Biochemist: The target is the DUF1364 domain-containing protein from Comamonas serinivorans.

Target sequence: MGVMFTQLLKEEAHRNRALLDMARERPCLMRVKGVCRNGMQTTVAAHSNQAKHGKGAMRKANDEWSVWACYPCHVWLDQGMASREAKRKAFDEAHARQVRAWEKVAADPSEKAQSREAARWALGQLARPH

Starting minibinder: QVSDEDAQKAVNLLLMALYDEDETLAENPKLNSPEFKAFLKAFRKLDQAYRRANGGSLGRESGAEFMKAAVAFVKANPEVPEKHRPEFLKALQ

Structure prediction before any mutation:
Amino acid sequence: MGVMFTQLLKEEAHRNRALLDMARERPCLMRVKGVCRNGMQTTVAAHSNQAKHGKGAMRKANDEWSVWACYPCHVWLDQGMASREAKRKAFDEAHARQVRAWEKVAADPSEKAQSREAARWALGQLARPH
Amino acid sequence: QVSDEDAQKAVNLLLMALYDEDETLAENPKLNSPEFKAFLKAFRKLDQAYRRANGGSLGRESGAEFMKAAVAFVKANPEVPEKHRPEFLKALQ
């Protein structure tokens, strides 16, 4: 198995489309003060910018290191003028909210099975040592 | 009487509380009351009913329908949002 193929398998182990799709029509959990619009209609899964979360030059952070973010908060995280440290602090606080939201989704029988399974997957990834 | 704009602000607070009630109450201690908890429980049932009716998730159209229903829910049940107007408005800062 070549290096390229092994890298693709590692990449897929940290990717979960259902997890990212779950962000559709959810509230913003990024909640950047002065930026957040709290709209459900633009919410996407915004990935961490931190290398310890799997971010690289040609690679998004691992999917379990994402947060439901409205469009303005997502733009702020990716392109805003705030310092790297301020963005890291804001993301880490938001990700704690995201973990609690995945716990709620995983426990809610009104959620479709695919969403409950994706939430459990994300929680499982975060519980594993690296 | 609750305006559409104020009802939308109330819905934003309720949506955040659905996923993190503890943080919402910590940030807004006056909401830690039986009245707010009953209000949130009713809102949660509305959210769950819409999700069940749409296969367990909301899309763009069913999300828009849910938001209309959520605004209507707040307007039909104005007592808690009016009593806690400062808390509901603060959540949008």
């Amino acid at each position: 198995m070549g290096v390229m193929f092994t890298q693709l398998l590692k990449e897929e182990a940290h990717r979960n489309r259902a997890l990212l799709d779950m962000a559709r029509e959810r509230p913003c959990l990024m909640r950047v003060k002065g930026v957040c619009r709290n709209g459900m209609q633009t919410t996407v899964a915004a990935h961490s910018n931190q290398a310890k979360h799997g971010k690289g030059a040609m690679r998004k952070a691992n999917d379990e290191w994402s947060v439901w973010a409205c469009y303005p908060c997502h733009v702020w995280l990716d392109q805003g003028m705030a310092s790297r440290e301020a963005k890291r602090k804001a993301f880490d606080e938001a990700h704690a909210r995201q973990v609690r939201a995945w716990e709620k989704v995983a426990a809610d029988p009104s959620e479709k099975a695919q969403s409950r399974e994706a939430a459990r997957w994300a929680l499982g990834q975060l519980a594993r040592p690296h | 009487q609750v305006s559409d704009e104020d009802a939308q602000k109330a819905v934003n607070l309720l949506l955040m509380a659905l996923y993190d009630e503890d943080e919402t109450l910590a940030e807004n201690p006056k909401l830690n009351s039986p009245e707010f908890k009953a209000f949130l429980k009713a809102f949660r049932k509305l959210d769950q009913a819409y999700r069940r009716a749409n296969g367990g998730s909301l899309g763009r159209e069913s999300g828009a329908e849910f938001m209309k229903a959520a605004v209507a829910f707040v307007k039909a049940n104005p007592e808690v949002p009016e009593k806690h107007r400062p808390e509901f408005l603060k959540a949008l800062q």

Structural biologist: Every structure and binding outcome here is computed, and none is measured.

Biochemist: The binder's M16, in helix 1, rests against the target's R31. How does M16N compare with the parent sequence in affinity?

Structural biologist: It is predicted to fall short, so M16 stays. The asparagine hydrogen-bonds to the target's R31 and N38, while the binder's D20 shifts its packing from target R100 to R97. The new bonds may not repay the cost of burying a polar group in this setting.

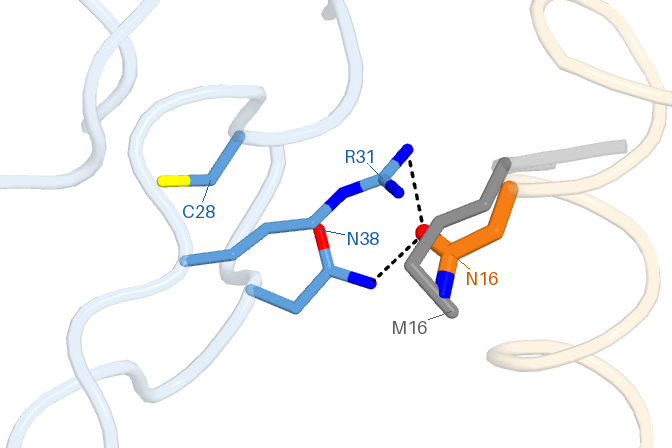
M16N beside the target's C28, R31 and N38, with the old side chain gray, the new one orange and target residues blue. Dashes in these pictures mark polar contacts in a single prediction; some don't hold up in repeat predictions, and the text doesn't count them.

Biochemist: G63, in binder helix 4, grazes the target's E25. Does G63K make the association less stable?

Structural biologist: Yes, far less stable in the prediction, and G63 stays. No reliable bound arrangement emerges, so there are no contacts to explain why.

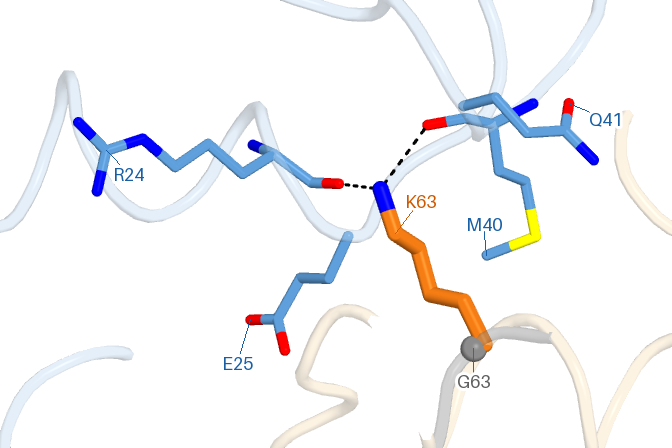
G63K with the target's R24, E25, M40 and Q41.

Biochemist: Y19, in binder helix 1, hydrogen-bonds to the target's R26 and lies against P27, W68 and A101. True or false: with Y19W, the binder no longer binds as well.

Structural biologist: True, it is predicted to bind far less well, with no convincing complex. Tryptophan is larger and lacks the hydroxyl, so I suspect this site needs tyrosine's particular shape and hydrogen bond.

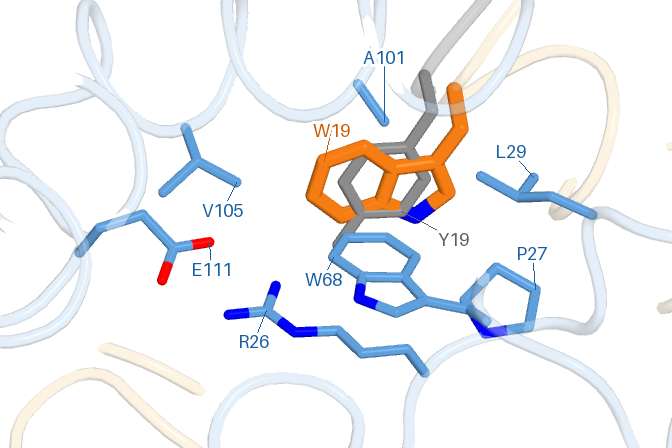
Y19W among the target's R26, P27, W68 and A101.

Biochemist: L15, on the same helix, sits against the target's P27 and M40. Is the L15I variant a poorer binder?

Structural biologist: Yes, a much poorer one by prediction, and its placement is uncertain. Isoleucine is just as hydrophobic but branches nearer the backbone, which may spoil the fit or strain the helix.

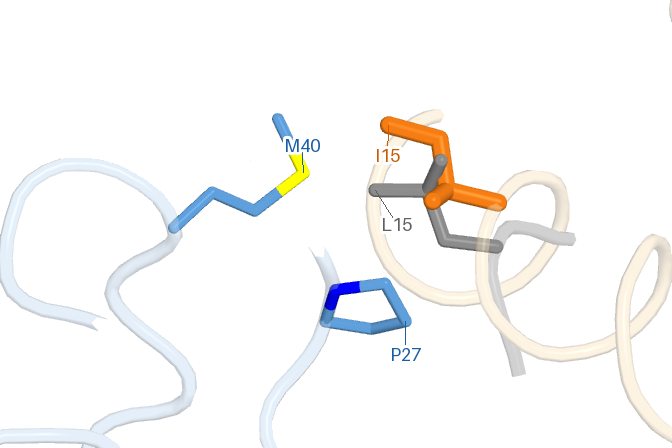
L15I next to the target's P27 and M40.

Biochemist: R51, in binder helix 3, forms a salt bridge with the target's E111 but also lies near the positive R26. Where does R51Q stand against the parent sequence?

Structural biologist: Its predicted affinity is far lower, and it finds no dependable position on the target. Glutamine removes the repulsion and the salt bridge together, and the bridge apparently matters more. We still have the starting sequence.

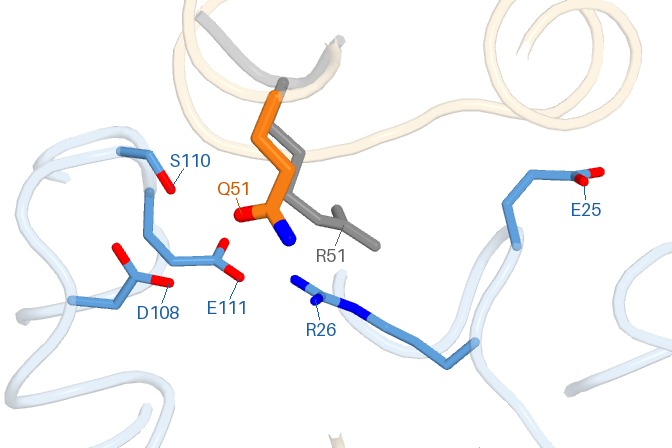
R51Q laid onto the parent's pose, near the target's E25, R26 and E111.

Biochemist: K30, in a binder loop, has no lasting contact with the target. Does K30G destabilize the association?

Structural biologist: No, the modelled association becomes more stable, and this variant becomes the parent sequence. The glycine makes no steady contact either, but the binder's R51 now leans on the target's S110. The effect is presumably indirect, perhaps through a loop that can settle differently.

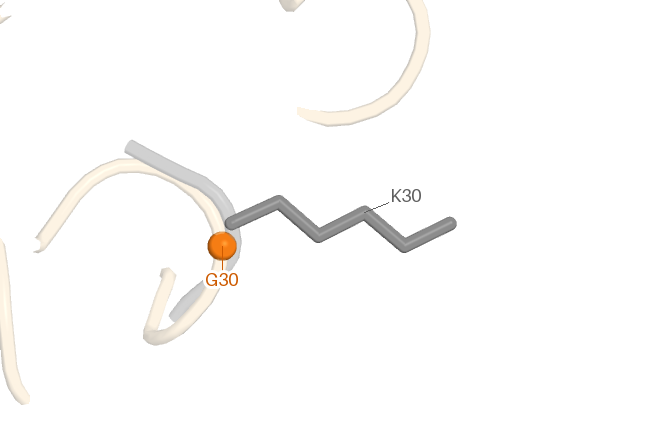
K30G, with no target residue close enough to draw.

Biochemist: Next is Y19R/R60K/A91I. The binder's Y19 meets the target's R26, P27, W68 and A101, R60 in helix 4 brushes target E25, and the loop residue A91 has no steady partner. True or false: this variant binds less well.

Structural biologist: True, far less well in the prediction, which gives no trustworthy complex. The mutations cannot be separated, but Y19R is my suspect, since it swaps a well-packed ring for a positive charge on an arginine-rich surface.

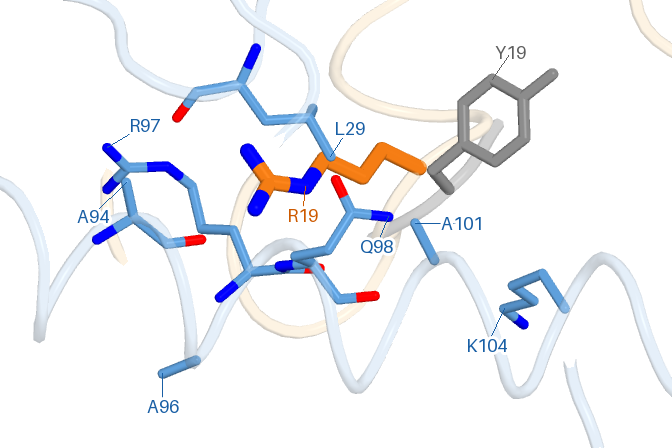
Y19R laid onto the parent's pose, with target residues including L29, R97, A101 and K104.

Biochemist: The binder's R51 now touches the target's S110 and pairs with E111, still close to R26. Is R51N a poorer binder?

Structural biologist: Yes, it is expected to be far poorer, again without a well-defined complex. Like glutamine, asparagine is neutral and shorter than arginine, which suggests that this position needs both charge and reach.

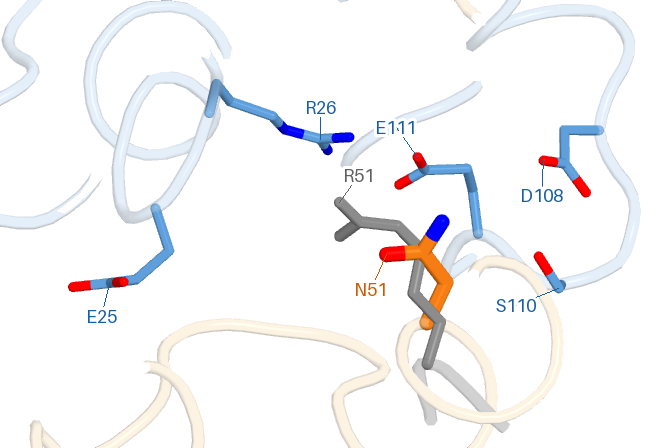
R51N laid onto the parent's pose, near the target's R26, S110 and E111.

Biochemist: D20, in the loop after binder helix 1, forms a salt bridge with the target's R100. How does D20T compare in affinity?

Structural biologist: It falls far short in the prediction, and no clear binding mode appears. Threonine has no negative charge to offer the target's R100 and nearby R97, which is the likely reason to keep aspartate.

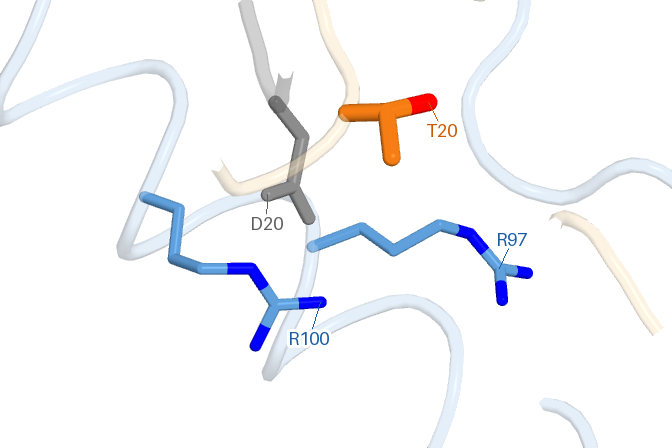
D20T laid onto the parent's pose, beside the target's R97 and R100.

Biochemist: The binder's R60 only skims the target's E25. Does R60Q make the association less stable?

Structural biologist: Yes, the computed association is less stable, so R60 stays. Glutamine skims E25 too, but the binder's R51 loses its contact with target S110. A positive charge near a glutamate may help even without close contact.

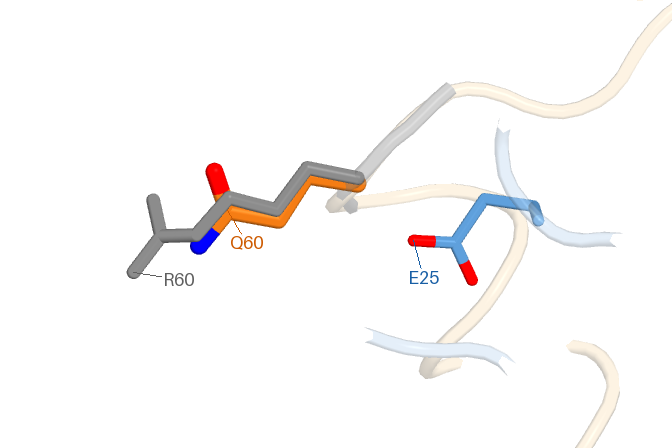
R60Q near the target's E25.

Biochemist: T24, in binder helix 2, has no persistent contact with the target. True or false: with T24I, the binder no longer binds as well.

Structural biologist: False, it is predicted to bind better, and the parent sequence now carries K30G/T24I. The isoleucine just reaches the target's R31, too lightly to explain much. It might also steady helix 2, since isoleucine suits a helix better than threonine does.

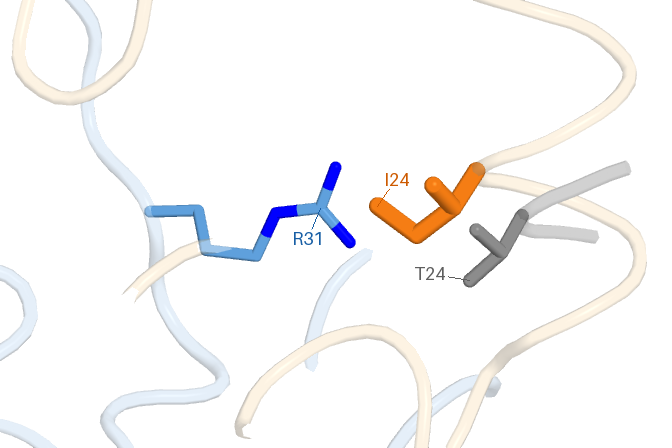
T24I near the target's R31.

Biochemist: In this parent, the binder's G63 lightly touches the target's E25 and M40. Is G63K a poorer binder here?

Structural biologist: No, it is predicted to be about equivalent, and the parent is unchanged. The lysine lies along the target's M40 and hydrogen-bonds to the backbone of R24 and M40. Target E25 gains a salt bridge from binder R51 and a backbone hydrogen bond from L58, but binder E23 loses its bridge to target R31, so gains and losses may cancel. The same mutation was very costly in the starting sequence, so its effect depends on the background.

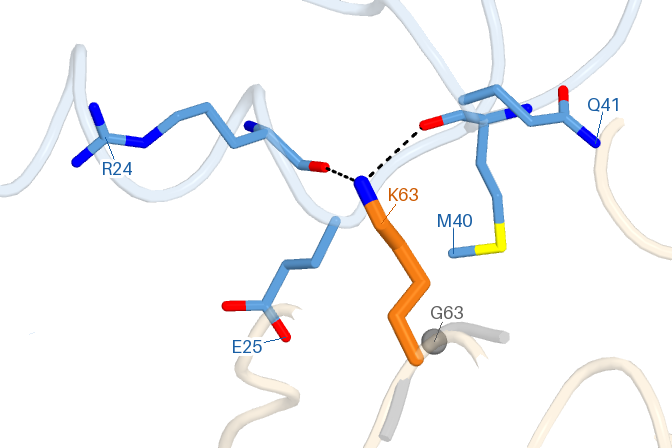
G63K with the target's R24, E25, M40 and Q41.

Biochemist: M67, also in binder helix 4, presses on the target's M40. How does M67L compare with the parent sequence?

Structural biologist: Its predicted affinity is a close match, and M67 stays. Leucine covers M40 as well, so either hydrophobic side chain seems to serve. Elsewhere, binder M16 gains a backbone hydrogen bond to target R31, while binder N12 leaves target N38 and binder E23 loses its bridge to R31.

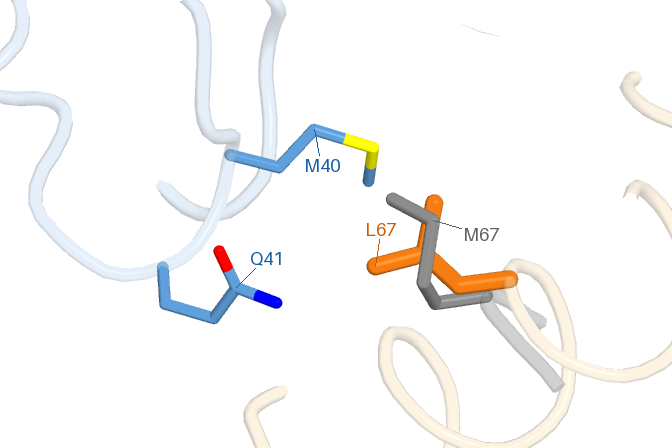
M67L beside the target's M40 and Q41.

Biochemist: K90, in binder helix 5, has no steady partner on the target. Does K90S weaken the association?

Structural biologist: No, predicted stability is about the same, and the parent keeps K90. Serine also stays clear of the target, which probably explains why little changes.

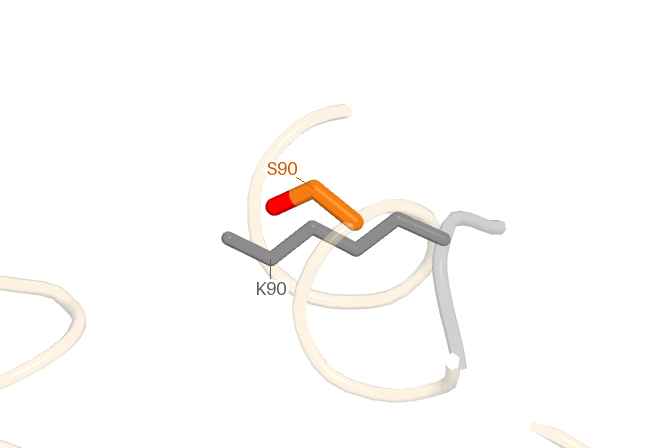
K90S, with no target residue within drawing range.

Biochemist: Now take M16N/G63K/K90S together. In the parent, M16 rests on the target's R31, G63 grazes its E25 and M40, and K90 has no steady contact. True or false: the combination binds less well.

Structural biologist: False, it is predicted to bind better, and it becomes the parent sequence. The binder's N16 hydrogen-bonds to target R31, K63 again lies on M40 and bonds to the backbone of target R24 and M40, and S90 stays free. Binder R51 and L58 pick up their bonds to target E25, and this time E23 keeps its bridge to R31. That may be why the gains now count, but no single mutation earns the credit. G63K and K90S were each neutral on this background, and M16N was tried alone only in the starting sequence, where it hurt.

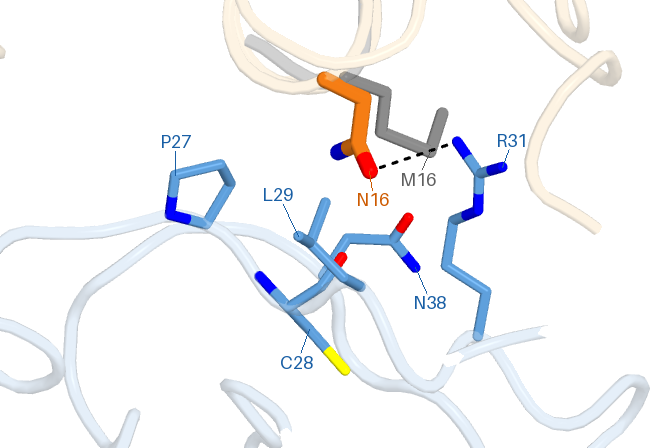
M16N with the target's P27, C28, L29, R31 and N38.

Biochemist: Consider L18F/Q48K/R51M. L18, in binder helix 1, brushes the target's K104. In helix 3, Q48 hydrogen-bonds to target D108, R51 pairs with target E25 and E111, and both touch S110. Is this variant a poorer binder?

Structural biologist: Yes, far poorer by prediction, with no credible complex, so none of it is kept. Losing arginine's charge would fit the results for R51Q and R51N, though L18F and Q48K could contribute.

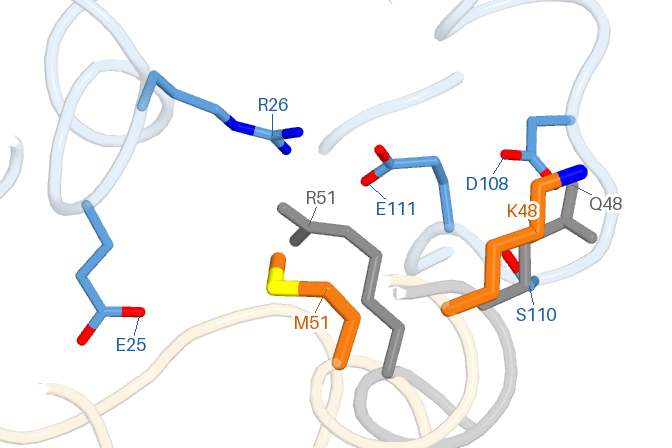
R51M and Q48K near the target's E25, R26, D108, S110 and E111.

Biochemist: L92, in the binder's C-terminal tail, rests against the target's N38. How does L92E compare in affinity?

Structural biologist: It is predicted to fall short, and L92 stays. The packing against N38 gives way to a backbone hydrogen bond, which probably does not make up for the surface leucine covered.

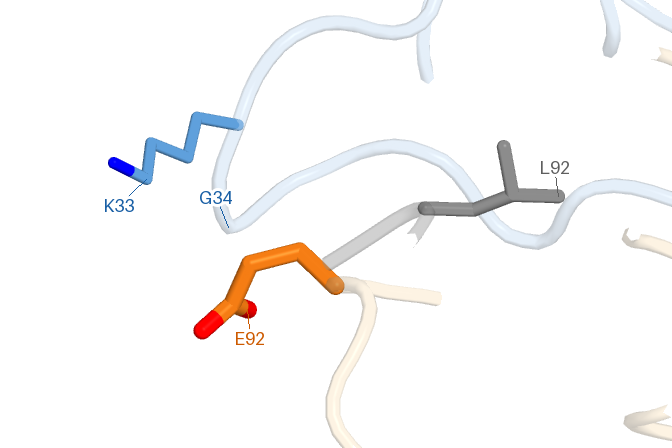
L92E near the target's K33 and G34, with the earlier binder laid onto the new pose.

Biochemist: Which design comes out best overall?

Structural biologist: The one carrying M16N/T24I/K30G/G63K/K90S. It is predicted to bind far better than the starting sequence, with a confidently modelled interface.

Final sequence: QVSDEDAQKAVNLLLNALYDEDEILAENPGLNSPEFKAFLKAFRKLDQAYRRANGGSLGRESKAEFMKAAVAFVKANPEVPEKHRPEFLSALQ

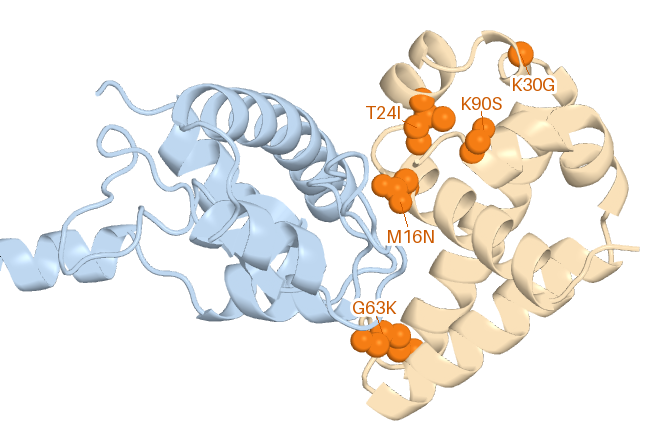
The final complex, with the target pale blue, the binder pale orange and side chains that differ from the start as orange spheres.

Biochemist: What does this target want from a binder?

Structural biologist: The predictions favor a closely fitted hydrophobic center. That means leucine at binder position 15 against the target's P27 and M40, and tyrosine at 19, lying on target P27, W68 and A101 and bonding to R26. The binder's F66 and either methionine or leucine at 67 cover target M40.

Around that center, they favor complementary charges: binder D20 and E23 facing the target's R31, R97 and R100, and arginine at binder position 51 reaching target E25 and E111. At the edges, R60 and L92 are worth keeping, and G30 and I24 help despite little or no direct contact. N16 and K63 are favored only in combination, alongside S90 in the improved background.

The predictions argue against reshaping positions 15 or 19, even conservatively, against removing the charge at 20 or 51, and against assuming that a mutation behaves alike in every parent sequence.